# Designing a minibinder against a DUF6948 domain

The site on this DUF6948 domain-containing protein from Caulobacteraceae posed a mixed chemical problem. Nonpolar strand residues lay beside charged side chains, accessible backbone groups and a tryptophan-bearing loop. A binder had to cover the greasy surface while supplying partners for the polar groups it buried.

Target sequence: MGENATITGEAHGLVLVVADRGFVWVGETVTTPDWVEIKNARCVRRWGTTKGLNQLAIEGPQSSTQLDAPADLKVSRKALIAIIPCEAEKWAA

Starting binder, 65 residues: PPLLELDADYERRLRFFVRNQREQHPDDSNDELLENIFSDLAKQFPDSGQRARLRAMIRRILREQ

The predicted pose of the binder on its target:
Amino acid sequence: MGENATITGEAHGLVLVVADRGFVWVGETVTTPDWVEIKNARCVRRWGTTKGLNQLAIEGPQSSTQLDAPADLKVSRKALIAIIPCEAEKWAA
Amino acid sequence: PPLLELDADYERRLRFFVRNQREQHPDDSNDELLENIFSDLAKQFPDSGQRARLRAMIRRILREQ
């Protein structure tokens, strides 16, 4: 069997990934023991919210929310602070 | 195995998050910041004992700043 020590990742769907050093990304996310893998990740440069990240996740981008262009990326599990599920309908553009 | 653990490494990461929240909300009291930060993070820790530890950790960090 040519498997890595990490067999499969856990799918989380569309989430906000909150990480060390002030980074927040939104994207389709899979976690493995070592990594948080974010497909079509967009950095959230400005939350644009009055209440926090739960508001952003549930209500979607606000008028002052700033998102970078999408790119696939991986974040170390050791940098992770939170994974916050997004309401997919509110993030569908 | 749990996605996150409330250990010293997590507390270090949380300190930066808390500082950012204070900077973005300079008019909020520590109690207001605590509740907002806790609301964002609590679901990561389903056990009530873990959530109590998280709340205490956030309060401690806010007091230190």

All structures were computed, and effects on binding were inferred from those models rather than measured. Each mutant was built from and compared with the best design so far, called the reference. Replacements always refer to binder residues.

## 1. Ser39Glu

Ser39, in the binder's second helix, only grazed target Asn54. Predicted binding after Ser39Glu was about the same, and the reference stood. Glutamate also just brushed Asn54, suggesting a peripheral position, although binder Gln24 gained contact with target Trp47.

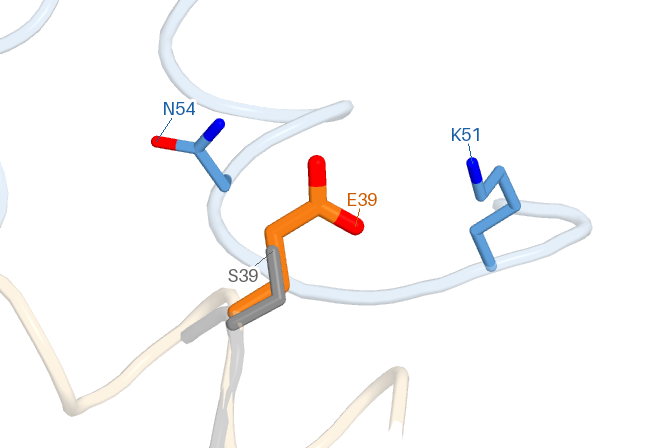
Ser39Glu near target Lys51 and Asn54, with the old side chain gray, the new one orange and target residues blue. In every panel, a dashed line is a polar contact in that particular model; a bond that most other predictions lack is treated as absent in the text.

## 2. Gln44Asn

Gln44, also in the second helix, rested on target Ala82 and Ile83 and hydrogen-bonded to the Ile83 backbone. Gln44Asn was predicted to benefit binding and became the reference. Asparagine kept the hydrogen bond and Ala82 contact but no longer packed against Ile83. The shorter amide may have reached the strand with less flexibility to give up.

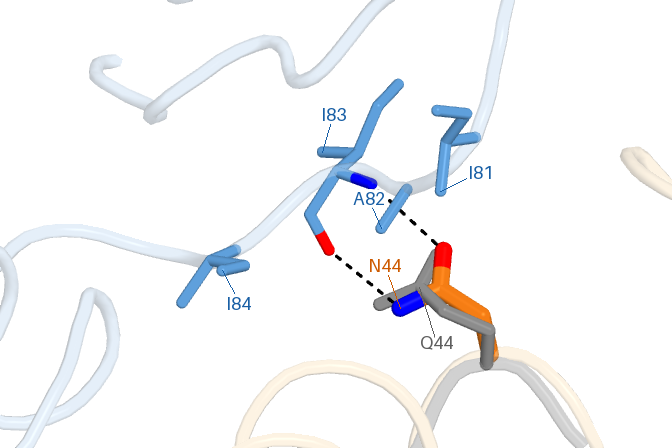
Gln44Asn beside target Ile81, Ala82, Ile83 and Ile84.

## 3. Arg13Met, Gln24Leu, Asp40Phe and Asn44Met

Arg13, in the first helix, lay against target Asp20, Lys78, Ala79 and Ile81 and bonded to the Lys78 and Leu80 backbone. Asp40 bonded to the target's backbone at Leu53 and Asn54, and Asn44 at Ile83; Gln24 had no stable partner.

In the models, this set seemed to hurt binding badly, and it was dropped. The binder could not be placed reliably. Removing so many backbone partners was a plausible cause, but no replacement could be singled out.

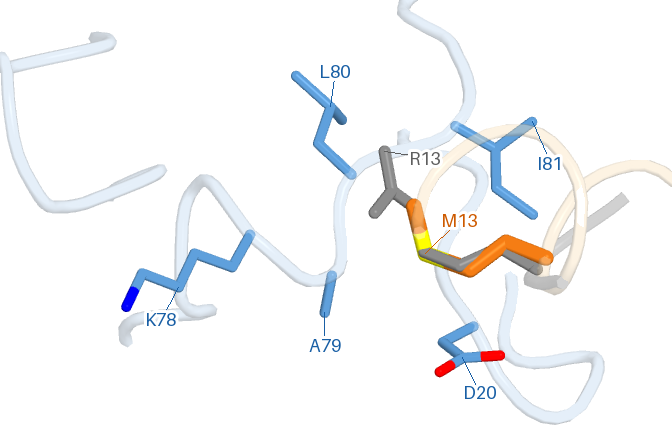
Arg13Met with target Asp20, Lys78, Ala79, Leu80 and Ile81.

## 4. Asp9Thr, Phe16Trp, Ser39Thr and Leu41Pro

Asp9 had no lasting target contact, Phe16 and Ser39 skimmed target Asp20 and Asn54 respectively, and Leu41 sat on target Ile81. Predicted recognition of the target was far poorer, so the reference stayed.

Trp16 reached target Arg21 and Thr39 bonded to Asn54, but Pro41 left Ile81, and binder Asp40 lost its bond to target Leu53. Proline may have distorted the second helix, though it was not tested alone.

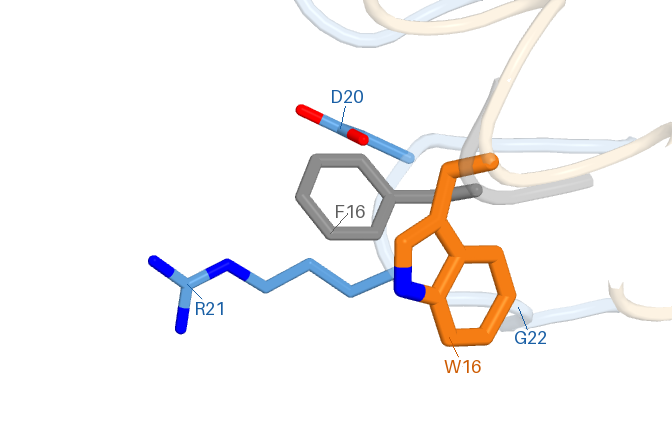
Phe16Trp near target Asp20, Arg21 and Gly22.

## 5. Pro2Val, Phe16Gly, Asn20Arg and Ser39Glu

All the old residues made only glancing contacts: Pro2 with target Arg77, Phe16 with Asp20, Asn20 with Gly22 and Ser39 with Asn54. Computed binding after these replacements was stronger, and all were carried forward.

Val2 packed against target Ile83, while Arg20 lay on Trp47 and bonded to the Gly22 and Arg45 backbone. Gly16 had no stable contact, and Glu39 remained marginal. Binder Gln21 and Gln24 gained bonds to the target's Lys51 and Trp47 backbone respectively, while Leu3 lost contacts. Arginine's long reach may have helped, but the credit belonged to the set.

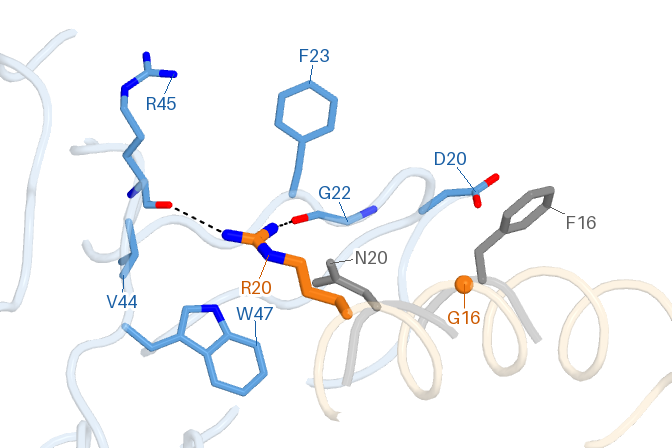
Asn20Arg and Phe16Gly with target Asp20, Gly22, Arg45 and Trp47.

## 6. Leu3Phe

Leu3, in the binder's N-terminal loop, now only brushed target Arg77. Leu3Phe was predicted to be neutral for binding and was not kept. The ring was just as loosely engaged, so its extra surface apparently found nothing to cover.

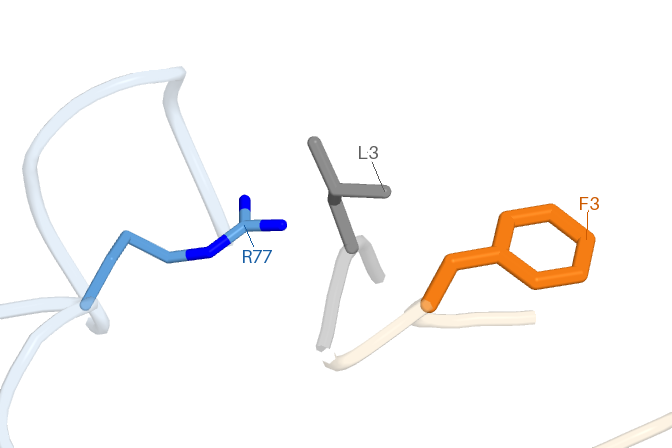
Leu3Phe near target Arg77.

## 7. Arg13Asn

Arg13 still spanned target Asp20, Ala79 and Ile81, bonding to the backbone of Lys78 and Leu80. Arg13Asn seemed to hurt modelled binding severely and was discarded.

Asparagine retained the Lys78 bond but lost the Leu80 bond and packing against Lys78. Binder Gln21 and Gln24 also lost their backbone bonds. A short, neutral amide probably could not match arginine's reach or its charge near the acidic Asp20.

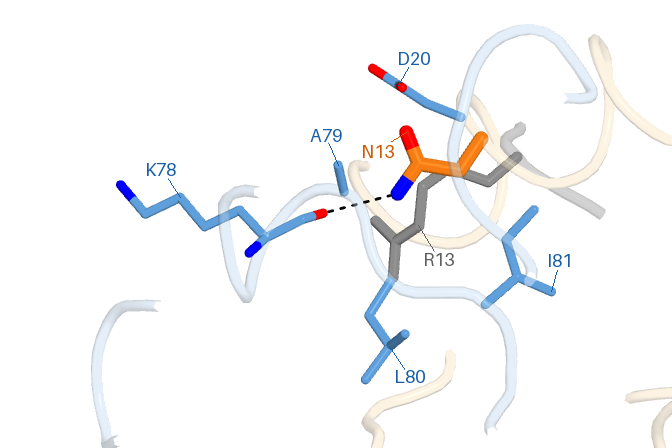
Arg13Asn among target Asp20, Lys78, Ala79, Leu80 and Ile81.

## 8. Gln21Phe

Gln21, in the first helix, touched target Trp47 and bonded to the Lys51 backbone. In the Gln21Phe mutant, predicted recognition improved, making it the reference.

Phenylalanine gave up that bond but packed against Trp47, Lys51 and Gly52. Covering this loop with a flat, nonpolar ring was apparently worth more. Binder Arg20 meanwhile shifted from target Arg45 and Trp47 toward Arg21 and Gly22.

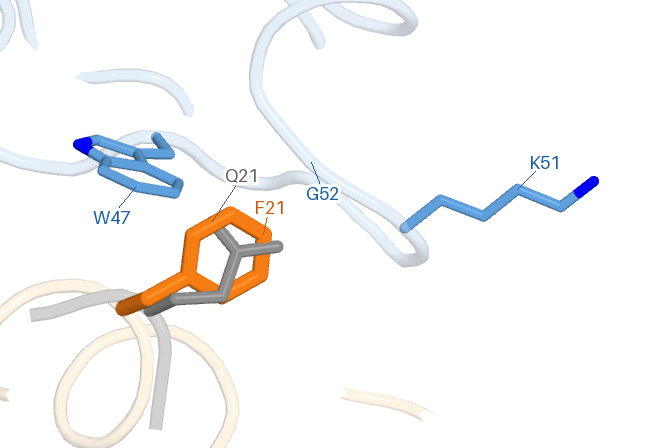
Gln21Phe against target Trp47, Lys51 and Gly52.

## 9. Arg12Leu, Arg13Tyr, Phe17Tyr and Asp28Ser

Arg12 formed a salt bridge with target Asp20, beside the backbone-bonding Arg13. Phe17 lay against target Val18, Trp47 and Leu53, and Asp28 grazed Thr50. Predicted binding after these replacements was much weaker, and none was kept.

Leu12 and Ser28 had no stable contacts, Tyr13 made no backbone bonds, and Tyr17 kept phenylalanine's partners while adding Gly22. Losing both positive charges near Asp20, together with the strand bonds, was a likely contributor.

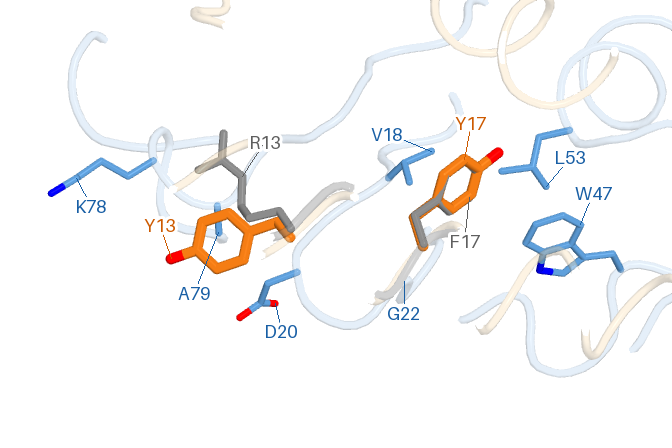
Arg13Tyr and Phe17Tyr with target Val18, Asp20, Trp47, Leu53 and Lys78.

## 10. His25Arg

His25, in the loop after the first helix, touched target Trp47, Thr49, Thr50 and Lys51 and bonded to Thr49. His25Arg was likely neutral for modelled binding, leaving the reference unchanged. Arginine packed only against Thr50 but bonded to the Thr49 and Thr50 backbone, perhaps offsetting the lost contacts.

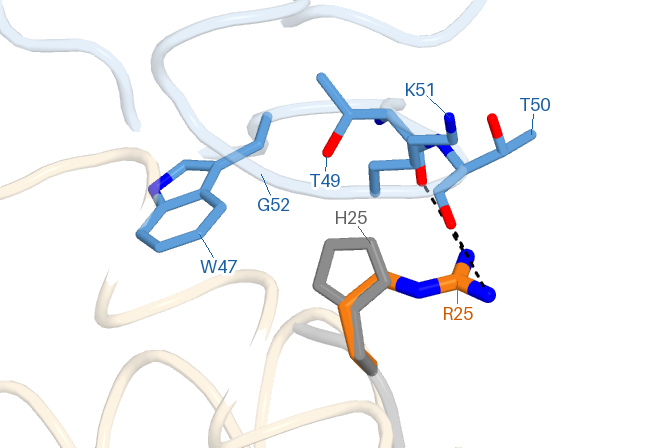
His25Arg beside target Trp47, Thr49, Thr50 and Lys51.

## 11. Leu3Phe, Leu4His, Arg12Lys and Phe21Ser

Leu3 skimmed target Arg77, Leu4 rested on Leu80, Arg12 paired with Asp20, and Phe21 covered Trp47, Lys51 and Gly52. This combination seemed to hurt predicted binding and was set aside.

His4 still met Leu80, but Phe3 had no stable partner and Lys12, despite its charge, lost the salt bridge. Ser21 reached only Trp47. Either the missing ion pair or the reduced loop coverage could have mattered.

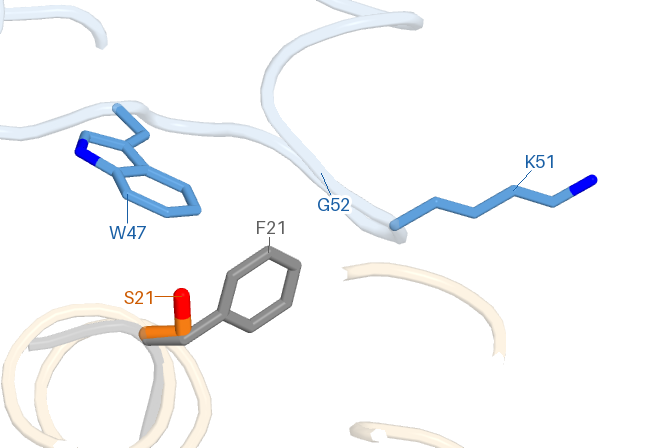
Phe21Ser near target Trp47, Lys51 and Gly52.

## 12. Phe21Trp

Phe21 shared the target's Trp47 to Gly52 loop with binder His25. In the Phe21Trp mutant, computed recognition was poorer, so phenylalanine stayed. Tryptophan touched the same residues, but His25 lost Trp47 and Thr49, including its hydrogen bond. The larger ring may have crowded its neighbor out.

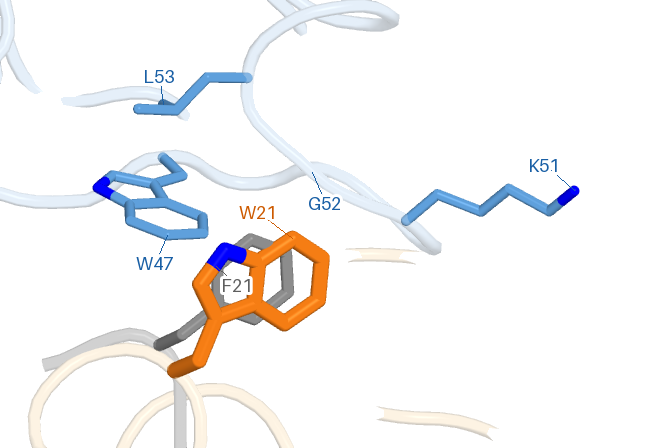
Phe21Trp with target Trp47, Lys51, Gly52 and Leu53.

## 13. Leu3Val

Leu3 lay at the fringe of target Arg77. Predicted binding after Leu3Val was essentially unchanged, and leucine was retained. Valine made similarly faint contact, while binder Val2 slipped off target Ile83. As with phenylalanine, side-chain size seemed unimportant here.

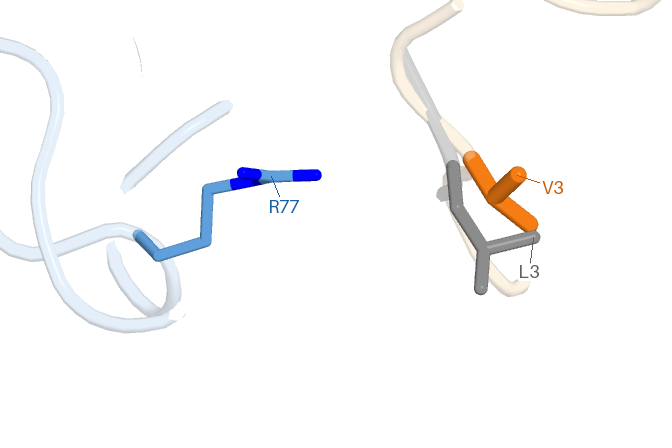
Leu3Val near target Arg77.

## 14. Tyr10Phe, Arg13Lys, Leu14Glu and Phe17Leu

Tyr10 packed against target Ile81 and bonded to its backbone, and Leu14 grazed the same residue. Arg13 held the Lys78 and Leu80 backbone, while Phe17 met Val18, Trp47 and Leu53. The set was predicted to be highly detrimental to binding and was dropped.

Lys13 preserved the backbone bonds, but Phe10, lacking a hydroxyl, lost its own. Leu17 kept Val18 and exchanged Trp47 and Leu53 for Ile81, beside which Glu14 placed a charge. Any of these changes may have contributed.

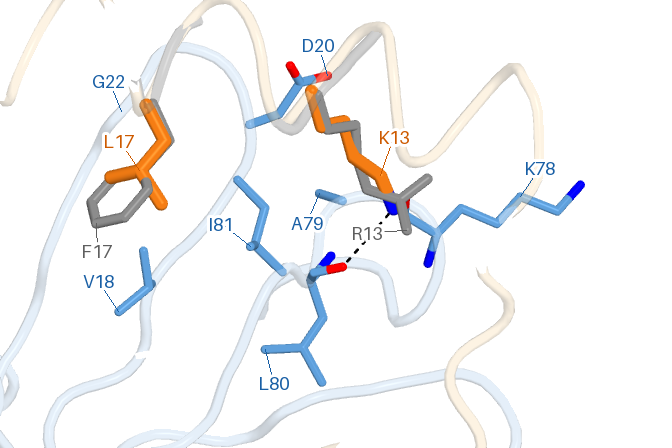
Arg13Lys and Phe17Leu with target Val18, Asp20, Lys78, Leu80 and Ile81.

## 15. Phe17Met

Phe17, in the first helix, occupied the nonpolar patch formed by target Val18, Trp47 and Leu53. Phe17Met seemed not to matter for predicted binding and was not adopted. Methionine kept Val18 and Trp47, lost Leu53, and added Gly22 and Ile81. A long, flexible hydrophobic chain could apparently stand in for the ring.

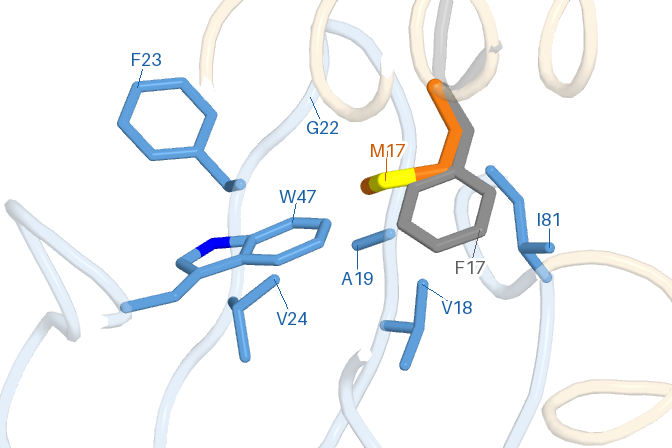
Phe17Met among target Val18, Gly22, Trp47 and Ile81.

## 16. Val2Asn, Phe17Leu, Arg20Leu and Asp28Glu

Val2 rested on target Leu80 and Ile83, and Phe17 on Val18, Trp47 and Leu53. Arg20 bonded to the target's Arg21 and Gly22 backbone, while Asp28 brushed Thr50. Modelled recognition was poorer in this mutant, and the reference held.

Asn2 only grazed target Arg77, Leu17 again missed Trp47 and Leu53, and Leu20 touched Trp47 without hydrogen bonding. Glu28 stayed marginal. Binder Leu3 regained contacts, apparently too little to offset the combined losses.

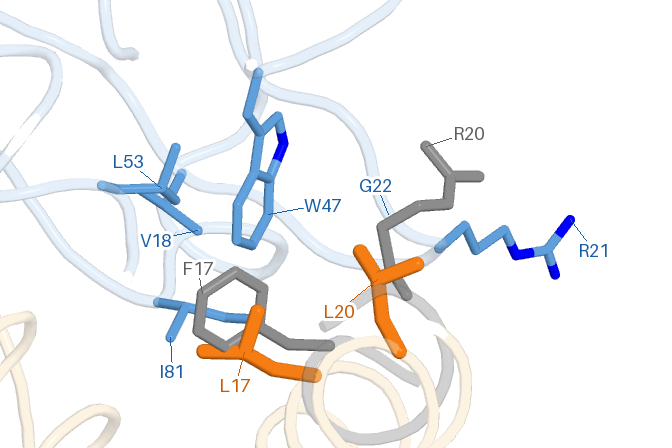
Phe17Leu and Arg20Leu with target Val18, Arg21, Gly22, Trp47 and Leu53.

## 17. Leu41Tyr

Leu41, in the second helix, packed against target Ile81. Computed binding after Leu41Tyr was far weaker, so leucine remained. Tyrosine touched Val18 and Ala82 as well as Ile81, so the contacts did not explain the decline. Crowding or a buried hydroxyl may have been responsible.

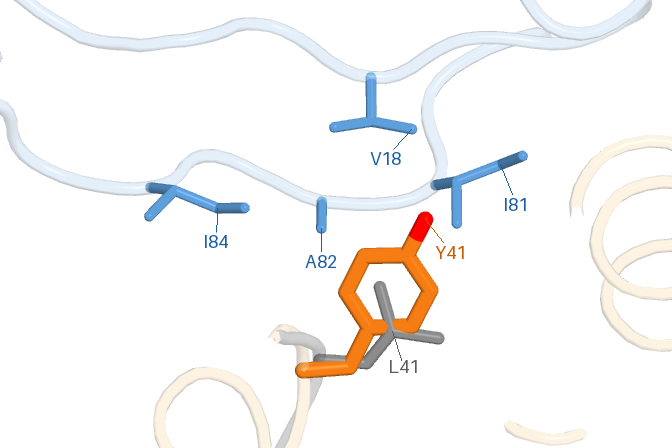
Leu41Tyr beside target Val18, Ile81, Ala82 and Ile84.

## 18. Val2Ile, Arg12His, Gln24Trp and His25Leu

Val2 touched target Leu80 and Ile83, Arg12 paired with Asp20, Gln24 bonded to the Trp47 backbone, and His25 bonded to Thr49. These replacements were predicted to be detrimental to binding and were not kept.

Ile2 added target Thr31 and Arg77, Trp24 packed against Arg46 and Trp47, and Leu25 touched Thr50 and Lys51. However, the salt bridge and both hydrogen bonds disappeared, and binder Leu41 left target Ile81. The added packing probably could not compensate.

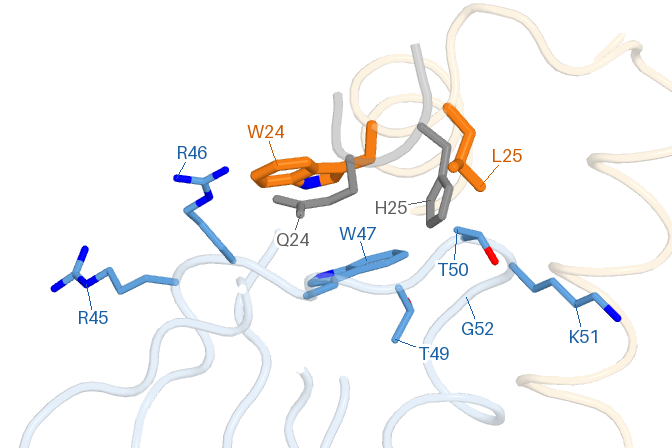
His25Leu and Gln24Trp with target Arg46, Trp47, Thr49, Thr50 and Lys51.

## What the predictions favor

The best design was mutant 8, carrying Pro2Val, Phe16Gly, Asn20Arg, Gln21Phe, Ser39Glu and Gln44Asn. Its interface was confidently modelled, and it was predicted to bind far better than the starting design.

Final binder: PVLLELDADYERRLRGFVRRFREQHPDDSNDELLENIFEDLAKNFPDSGQRARLRAMIRRILREQ

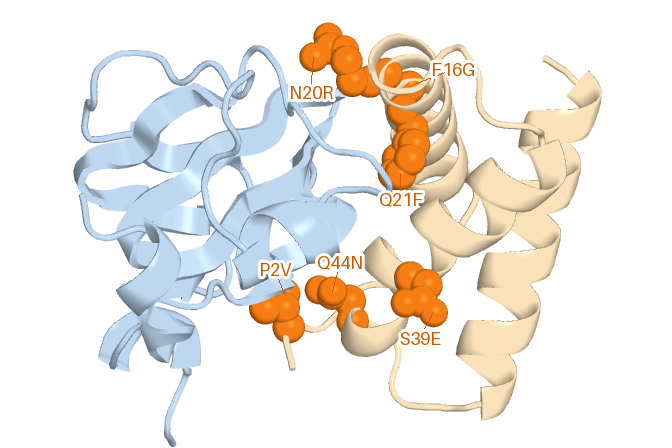
The final complex, with the target pale blue, the binder pale orange and side chains that differ from the start as orange spheres.

The predictions favored polar side chains that paired with the target's backbone. Arg13 at target Lys78 and Leu80 and Asn44 at Ile83 had direct support from single replacements. Tyr10 at Ile81, Arg20 at Arg21 and Gly22, Gln24 at Trp47, Asp40 at Leu53 and Asn54, and the Arg12 salt bridge to Asp20 were tested only in combinations.

Nonpolar contacts favored a particular fit: phenylalanine or methionine at binder position 17, phenylalanine at 21 over the target's Trp47 loop, and leucine at 41 on Ile81. Position 25 accepted histidine or arginine, both hydrogen-bond donors, while positions 3 and 39 tolerated the replacements tried alone.

The models argued against shortening Arg13 to asparagine, enlarging position 21 to tryptophan or 41 to tyrosine, and, less directly, placing proline in the second helix or trading the polar anchors for hydrophobic bulk.